Target, a ChrR-like cupin domain-containing protein from Thiomonas: MYSPLALNLAEISTNPDSLTWEAHDSIGRKGTRIHRLFQSEKLGQQVALVHCAPGSYAQSHFHEGHESFYVLEGCFEDESGRYGKGQLVVYPPGSQHSWSCPEGALIYVVWGGPVSARNKN

Starting binder, a nanobody: DVQLVESGGGLVQPGGSLRLSCAASESLSGIRHMAWYRQGPGEQRELVAVIFSSGTTDYADSVKGRFTISRDNAKNMVYLLMSNLRPEDTAVYYCNRLGSDPWGQGTQVTVSS

Folding the sequences together gives this model.
């Protein structure tokens, strides 16, 4: 029998400090914290919540797997658009972007594979 | 894609000032964030300053209080005003969209000790 992890994201959105956050400033990120729900040992897959402080950003990075994110609060901006509360964005494997959250954001994110700061090679 | 041309570098004495310019081939009004990077001899390229479309800025700790990034969307220009320059600021400076390809040729800044 398996016991799933179940969270109420609406409640977390109103009280994110109810969670334990880790710094998420590797690979060119600044001003972000992460709460990991799942991380594969070998495949680089992750399911997480990411808290982006006002003025946060990430330098260009590469996604080997897909990236999907859902904006719970605030606004997330990248080269493709500006995404607010309630929007779900899915990037295919091989995508690359830089992003910023001038007003801050809270996002639910799934990575289907590793994320790196540089192009392969 | 957006072409970026850096200019304004040169030789300057410690304590001096320079203003770097970056001309963009496309309108900056649609570009949400711009940055300056630098690469010293034998070093990796590092982020120096970032400016968002909102006008909000951030800086590397090593340059806070000495460097100012700005943008002029009407002129499609991004600037880096560097004050109180130090020998460790010697580098090739690049204007870029937060690490995205392509990169320009850069402009050399040399601070003689």
């Amino acid at each position: 029998m398996y016991s799933p992890l179940a969270l109420n994201l609406a409640e977390i959105s109103t009280n994110p400090d109810s969670l334990t956050w880790e710094a998420h400033d590797s690979i060119g990120r600044k001003g972000t914290r992460i709460h990991r729900l799942f991380q594969s040992e070998k495949l680089g897959q992750q399911v997480a919540l990411v808290h982006c402080a006002p003025g946060s950003y990430a330098q260009s990075h590469f996604h080997e797997g897909h990236e999907s994110f859902y904006v719970l609060e605030g606004c997330f901006e990248d080269e493709s658009g500006r995404y607010g509360k309630g929007q779900l964005v899915v990037y295919p494997p091989g995508s690359q972007h830089s992003w910023s959250c001038p007003e801050g954001a809270l996002i639910y994110v799934v990575w289907g594979g590793p994320v790196s700061a540089r192009n392969k090679n | 894609d957006v072409q970026l041309v850096e200019s304004g570098g040169g030789l300057v004495q410690p304590g001096g000032s320079l203003r770097l310019s970056c001309a963009a081939s496309e309108s900056l009004s649609g570009i949400r964030h711009m940055a300056w990077y630098r690469q010293g001899p034998g070093e990796q390229r590092e982020l120096v300053a970032v400016i968002f479309s909102s006008g909000t800025t951030d800086y590397a700790d090593s340059v806070k209080g000495r460097f100012t990034i700005s943008r002029d969307n009407a002129k499609n220009m991004v600037y880096l005003l560097m004050s109180n320059l130090r020998p460790e600021d010697t580098a090739v400076y690049y204007c870029n969209r937060l690490g995205s390809d392509p990169w320009g040729q850069g402009t050399q800044v040399t601070v003689s000790s």

The site spans strands bearing target Tyr57, Glu77 and Ser98 to Ser100, and loops bearing Lys30, Gln59, Ser60 and Glu79. Binder Leu47, Val50, Phe52, Asp58 and Leu98 surround target Tyr57, binder Tyr37 hydrogen-bonds to target Gln59, and binder Arg32 lies against target Glu77. Numbering is sequential along each chain, without an antibody scheme. All structures and binding effects are computed, not measured, and may be mistaken.

## Trial 1: Ser100→Tyr

The predicted effect of Ser100→Tyr, in CDR3, is positive, and this becomes the working design. Serine offers only a hydrogen bond to target Glu79. Tyrosine keeps that bond and also packs against target Ser60, Glu79, Gln96 and His97, so the gain plausibly comes from covering more surface while retaining a hydroxyl.

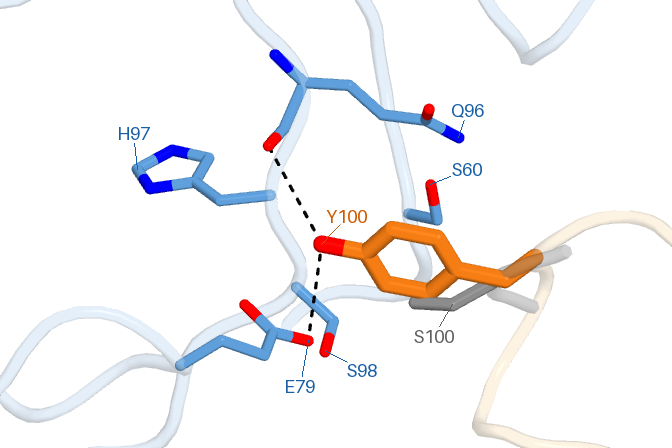
Ser100→Tyr near target Ser60, Glu79, Gln96 and His97, with the old side chain gray, the new one orange and target residues blue. Dashes in these pictures mark polar contacts in a single prediction; the text follows the consensus of the predictions, so the two can differ.

## Trial 2: Arg32→Asn/Tyr100→Ala

Arg32→Asn/Tyr100→Ala gives a poorer predicted binder. In the working design, CDR1 Arg32 forms a salt bridge with target Glu77 and a hydrogen bond to the backbone of target Asp78. Asparagine lacks that charge and reach, while alanine lacks tyrosine's ring and hydroxyl. The variant has no reliable placement, and either loss could be responsible.

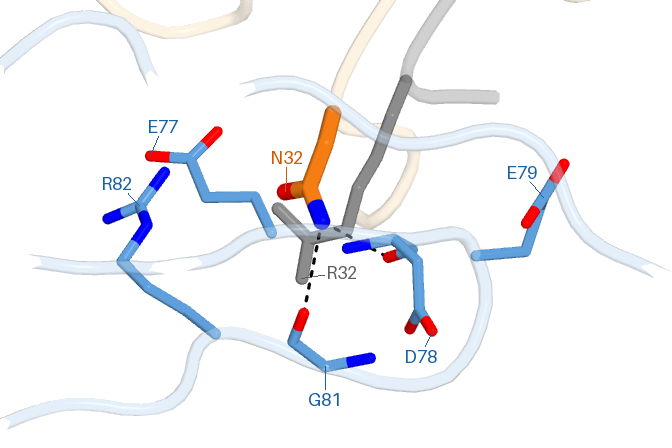
Arg32→Asn beside target Glu77, Asp78 and Arg82.

## Trial 3: Ser53→Arg/Leu98→Phe

Ser53→Arg/Leu98→Phe is computed to be unfavorable. CDR2 Ser53 only grazes target Glu77, whereas CDR3 Leu98 rests on target Gln59 and Ser98 and makes a backbone-to-backbone hydrogen bond with target Ser60. Both replacements are larger and might crowd the interface, but their contacts cannot be modelled with confidence.

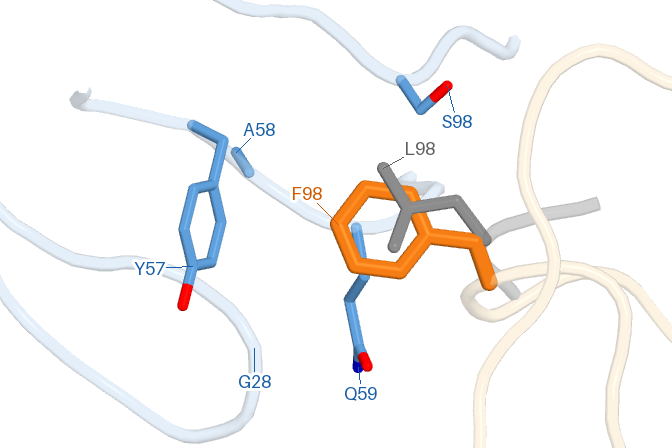
Leu98→Phe near target Tyr57, Gln59 and Ser98.

## Trial 4: Leu98→Thr/Asp101→Tyr

With Leu98→Thr/Asp101→Tyr, the predicted effect is strongly negative. Threonine offers less nonpolar surface to target Gln59 and Ser98, and tyrosine cannot replace the salt bridge from CDR3 Asp101 to target Arg118. No dependable pose emerges, and the two costs cannot be separated.

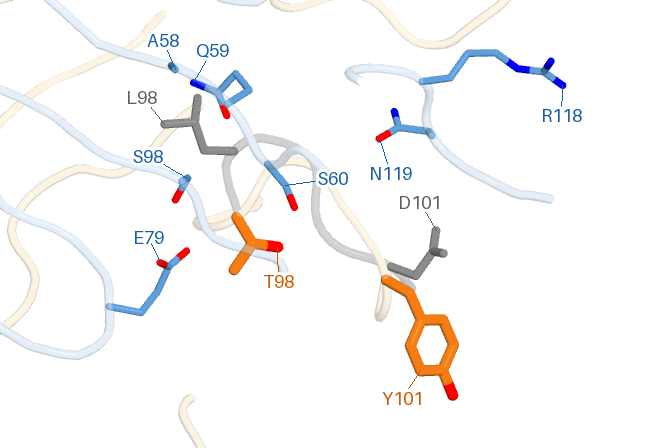
Leu98→Thr/Asp101→Tyr with target Gln59, Ser60, Ser98 and Arg118.

## Trial 5: His33→Gln/Asp58→Asn

His33→Gln/Asp58→Asn is predicted to be very harmful, leaving the binder's position uncertain. CDR1 His33 hydrogen-bonds to target Ser98 and Ser100 and packs on target Trp99. CDR2 Asp58 pairs with target Lys30 and hydrogen-bonds to target Tyr57. Both replacements remain polar, which suggests that the histidine's ring, the aspartate's charge or both matter beyond polarity alone.

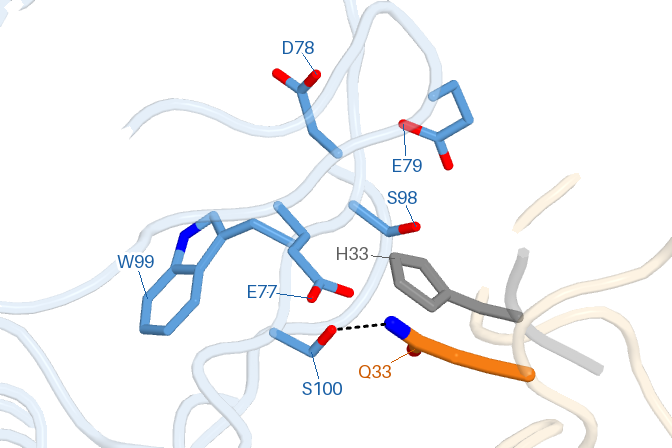
His33→Gln beside target Ser98, Trp99 and Ser100.

## Trial 6: Ser29→Phe

Ser29→Phe makes the nanobody far less likely to bind, by the model. This CDR1 serine has no steady contact with the target, and the variant cannot be placed reliably, so contacts do not explain the loss.

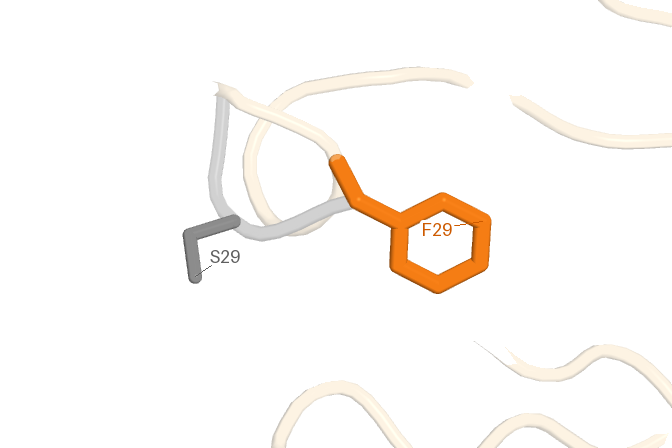
Ser29→Phe laid onto the earlier design's pose, with no target residue close enough to draw.

## Trial 7: Gly30→Arg/Arg32→Lys

Gly30→Arg/Arg32→Lys yields a better predicted binder, and both mutations enter the working design. Lys32 preserves the salt bridge to target Glu77 and the bond to the target Asp78 backbone, without arginine's close approach to the like-charged target Arg82. The backbones of binder Lys32 and His33 now bond to target Glu79, while binder Tyr100 loses contact with it. Arg30 only brushes that glutamate, where glycine had no steady contact. Positive charge probably suits this acidic stretch, although neither mutation is tested alone.

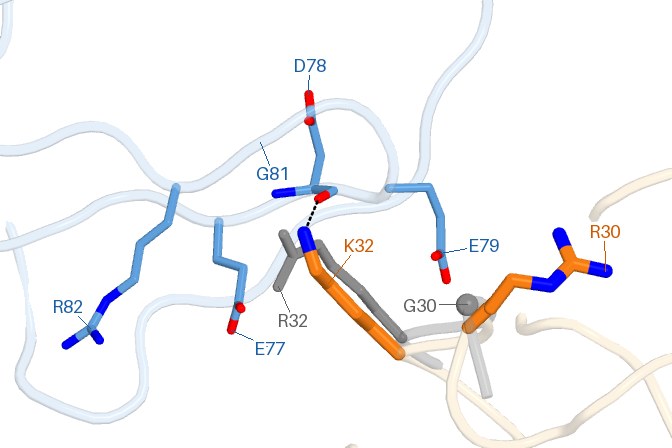
Gly30→Arg/Arg32→Lys near target Glu77, Asp78, Glu79 and Arg82.

## Trial 8: Asp58→Trp/Tyr100→Ser

Asp58→Trp/Tyr100→Ser is computed to be highly unfavorable. Tryptophan puts a bulky, neutral ring where a carboxylate met target Lys30 and Tyr57. Serine gives up the ring that packed on target Ser60, Gln96 and His97. The pose is unresolved, but the starting design docks with Ser100, so suspicion falls more on Trp58.

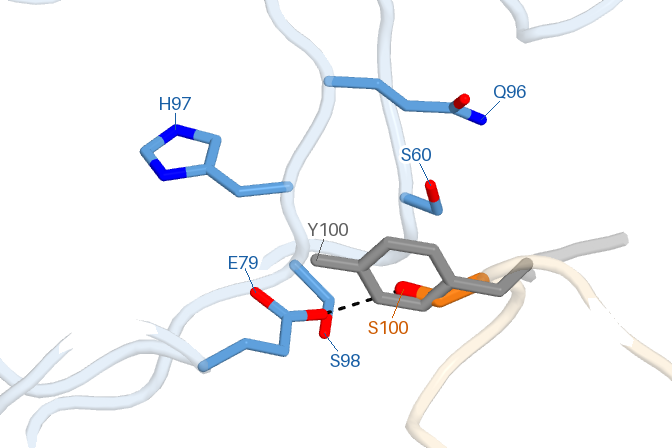
Tyr100→Ser near target Ser60, Gln96, His97 and Ser98.

## Trial 9: Lys32→Ser/Leu98→Gln

A much poorer predicted binder results from Lys32→Ser/Leu98→Gln. Serine cannot form the salt bridge to target Glu77, and glutamine brings a polar amide to leucine's place against target Gln59 and Ser98. Either could account for the lack of a settled pose.

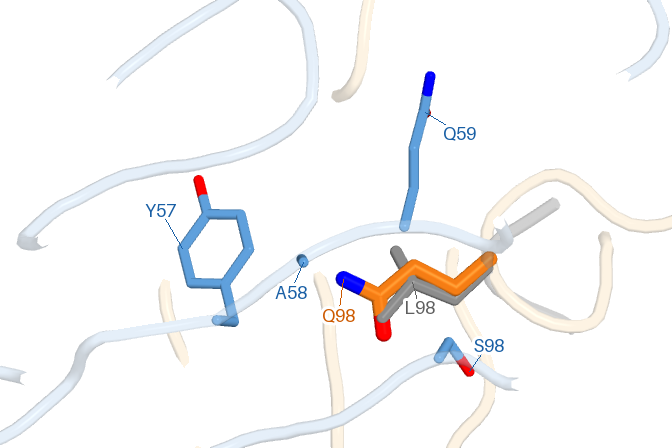
Leu98→Gln near target Tyr57, Gln59 and Ser98.

## Trial 10: Phe52→Arg

Phe52→Arg, in CDR2, has a large negative predicted effect. The phenyl ring packs on target Tyr57 and Ser100, and with arginine no convincing complex forms. A long, charged side chain may fit poorly against these uncharged residues, which need not mean that a ring is required.

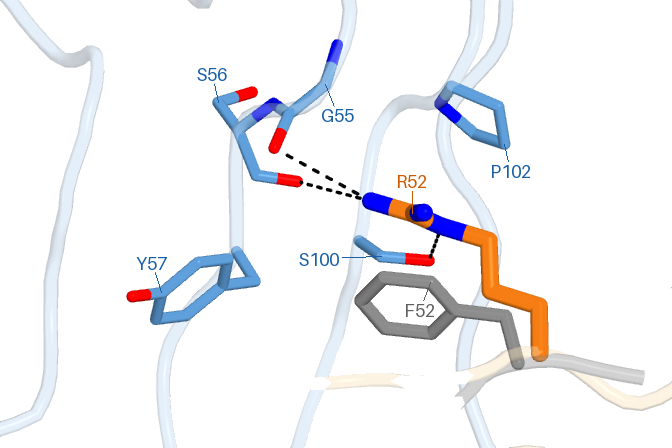
Phe52→Arg near target Tyr57, Ser100 and Pro102.

## Trial 11: Lys32→Leu/Asp58→Trp

Lys32→Leu/Asp58→Trp is predicted to be severely harmful. It removes the binder's half of two salt bridges, one to target Glu77 and one to target Lys30. Hydrophobic side chains seem poor partners for these charges, though no trustworthy pose shows where they would lie.

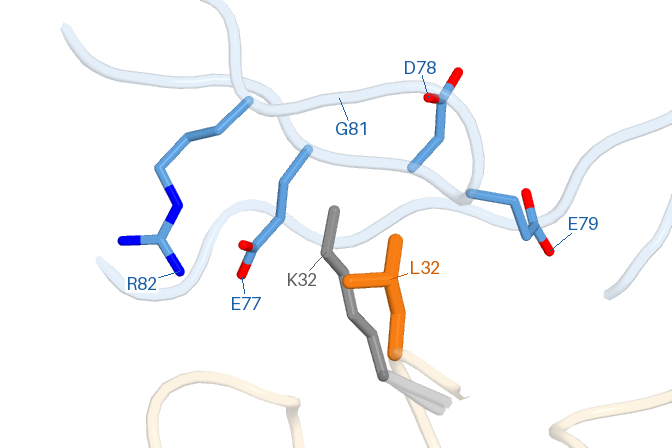
Lys32→Leu beside target Glu77, Asp78 and Glu79.

## Trial 12: Ser29→Phe

Ser29→Phe, now on the design carrying Arg30 and Lys32, is again computed to be very unfavorable. The serine still has no steady target contact, and the variant's placement is uncertain. An indirect effect on the shape of CDR1 is possible but not shown.

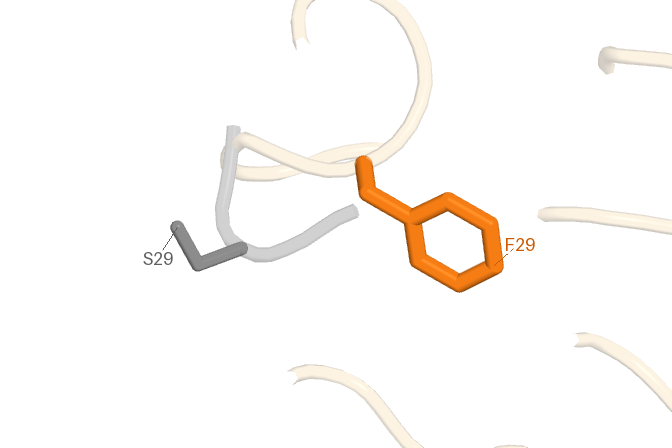
Ser29→Phe laid onto the earlier design's pose, with no target residue near enough to be drawn.

## Trial 13: His33→Phe

By the model, His33→Phe is less likely to bind. Phenylalanine keeps the packing on target Ser98, Trp99 and Ser100 and adds contact with target Asp78 and Glu79. However, the hydrogen bonds to both serines disappear, as does the backbone bond to Glu79. Histidine's ring nitrogens appear to be worth more than the extra packing.

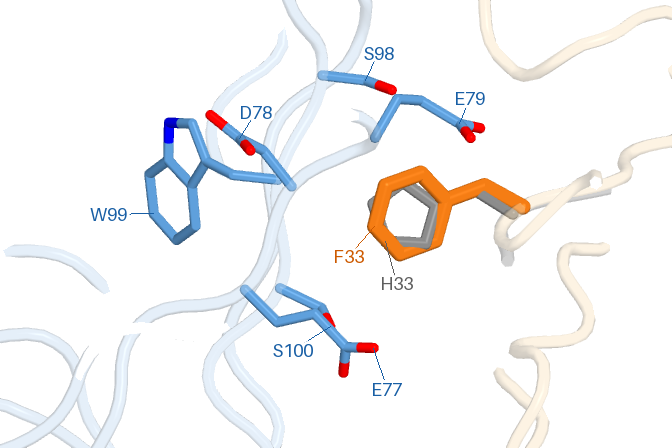
His33→Phe near target Asp78, Glu79, Ser98, Trp99 and Ser100.

## Trial 14: Ser29→Phe/Phe52→Asn

The predicted effect of Ser29→Phe/Phe52→Asn is strongly positive, and the pair joins the working design. Phe29, like the serine, makes no steady contact. Asn52 packs on target Pro102, whereas phenylalanine lay on target Tyr57 and Ser100. Elsewhere, binder Ser53 gains a hydrogen bond to target Glu77, the backbone of binder Arg97 bonds to target Ser98, and binder Leu98 regains contact with target Tyr57. Binder Lys32 and His33 lose their backbone bonds to target Glu79.

Phe29 alone was predicted to harm this same design, so Asn52 turns the outcome, perhaps because a smaller residue lets the binder settle differently. Whether it needs Phe29 to do so is untested.

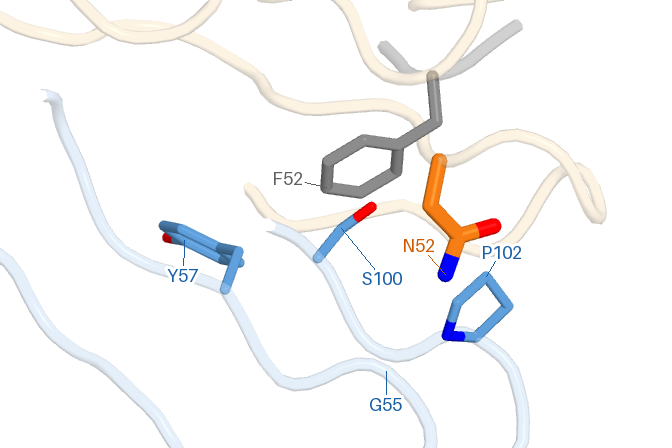
Phe52→Asn near target Tyr57, Ser100 and Pro102.

## Trial 15: Ser54→Thr/Tyr100→Ser

Ser54→Thr/Tyr100→Ser is predicted to be helpful, and both mutations are kept. CDR2 Ser54 only skims target Pro102 and Glu103, whereas threonine, with its added methyl group, packs on the proline. Binder Ser100 trades tyrosine's packing on target Glu79, Gln96 and His97 for a hydrogen bond to Glu79. The ring favored in trial 1 is thus dispensable here, although the gain cannot be assigned to either mutation.

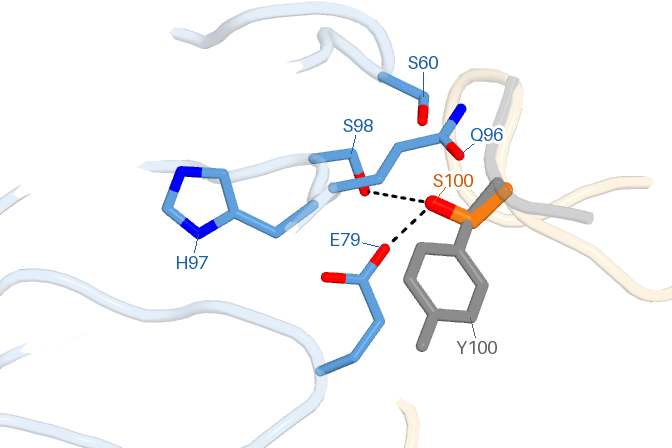
Tyr100→Ser near target Glu79, Gln96 and His97.

## Trial 16: Phe29→Trp/Arg97→Lys

Phe29→Trp/Arg97→Lys gives a poorer predicted binder and is not adopted. In the working design, Phe29 now packs on target Arg82 and bonds to it through its backbone, while tryptophan makes no steady contact. In CDR3, Lys97 retains the backbone bond to target Ser98 but loses arginine's packing on target Glu79. Binder Lys64 also approaches the like-charged target Lys30. Any of these changes may contribute.

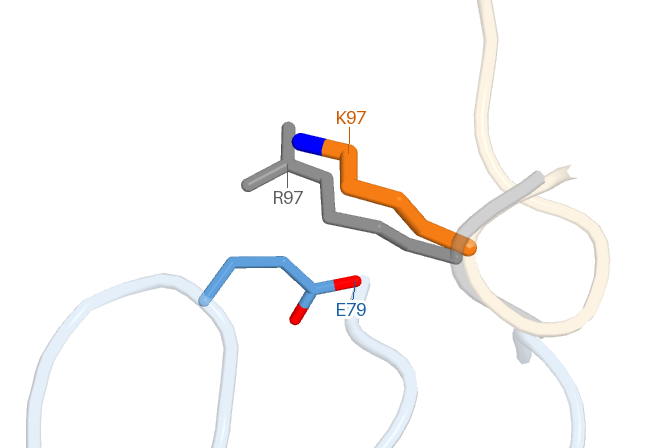
Arg97→Lys beside target Glu79.

## What the target favors

The best design comes from trial 15 and is a far better predicted binder than the start, with a confidently modelled interface. It carries Ser29→Phe/Gly30→Arg/Arg32→Lys/Phe52→Asn/Ser54→Thr.

Final sequence: DVQLVESGGGLVQPGGSLRLSCAASESLFRIKHMAWYRQGPGEQRELVAVINSTGTTDYADSVKGRFTISRDNAKNMVYLLMSNLRPEDTAVYYCNRLGSDPWGQGTQVTVSS

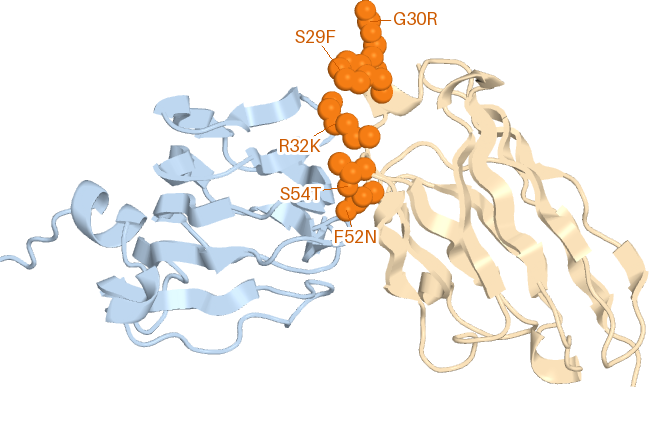
The whole final complex, with the target pale blue, the binder pale orange and side chains that differ from the start as orange spheres.

The predictions favor a binder with a positive residue at 32, near target Glu77 and Asp78, and an aspartate at 58, facing target Lys30 and Tyr57. They favor histidine at 33, which both packs and hydrogen-bonds along target Ser98 to Ser100, and leucine at 98, against target Tyr57 and Gln59. Binder Tyr37, Leu47 and Val50 complete that patch but are never varied. Compact polar residues at binder 52 to 54 suit target Pro102 and Glu77, while binder Arg97 and a hydroxyl at 100 suit target Glu79.

The predictions disfavor arginine at binder 52, phenylalanine at 33, and phenylalanine at 29 unless Asn52 accompanies it. Neutralizing binder 32 or 58, or replacing binder Leu98, also appears best avoided, although that evidence comes only from paired mutations.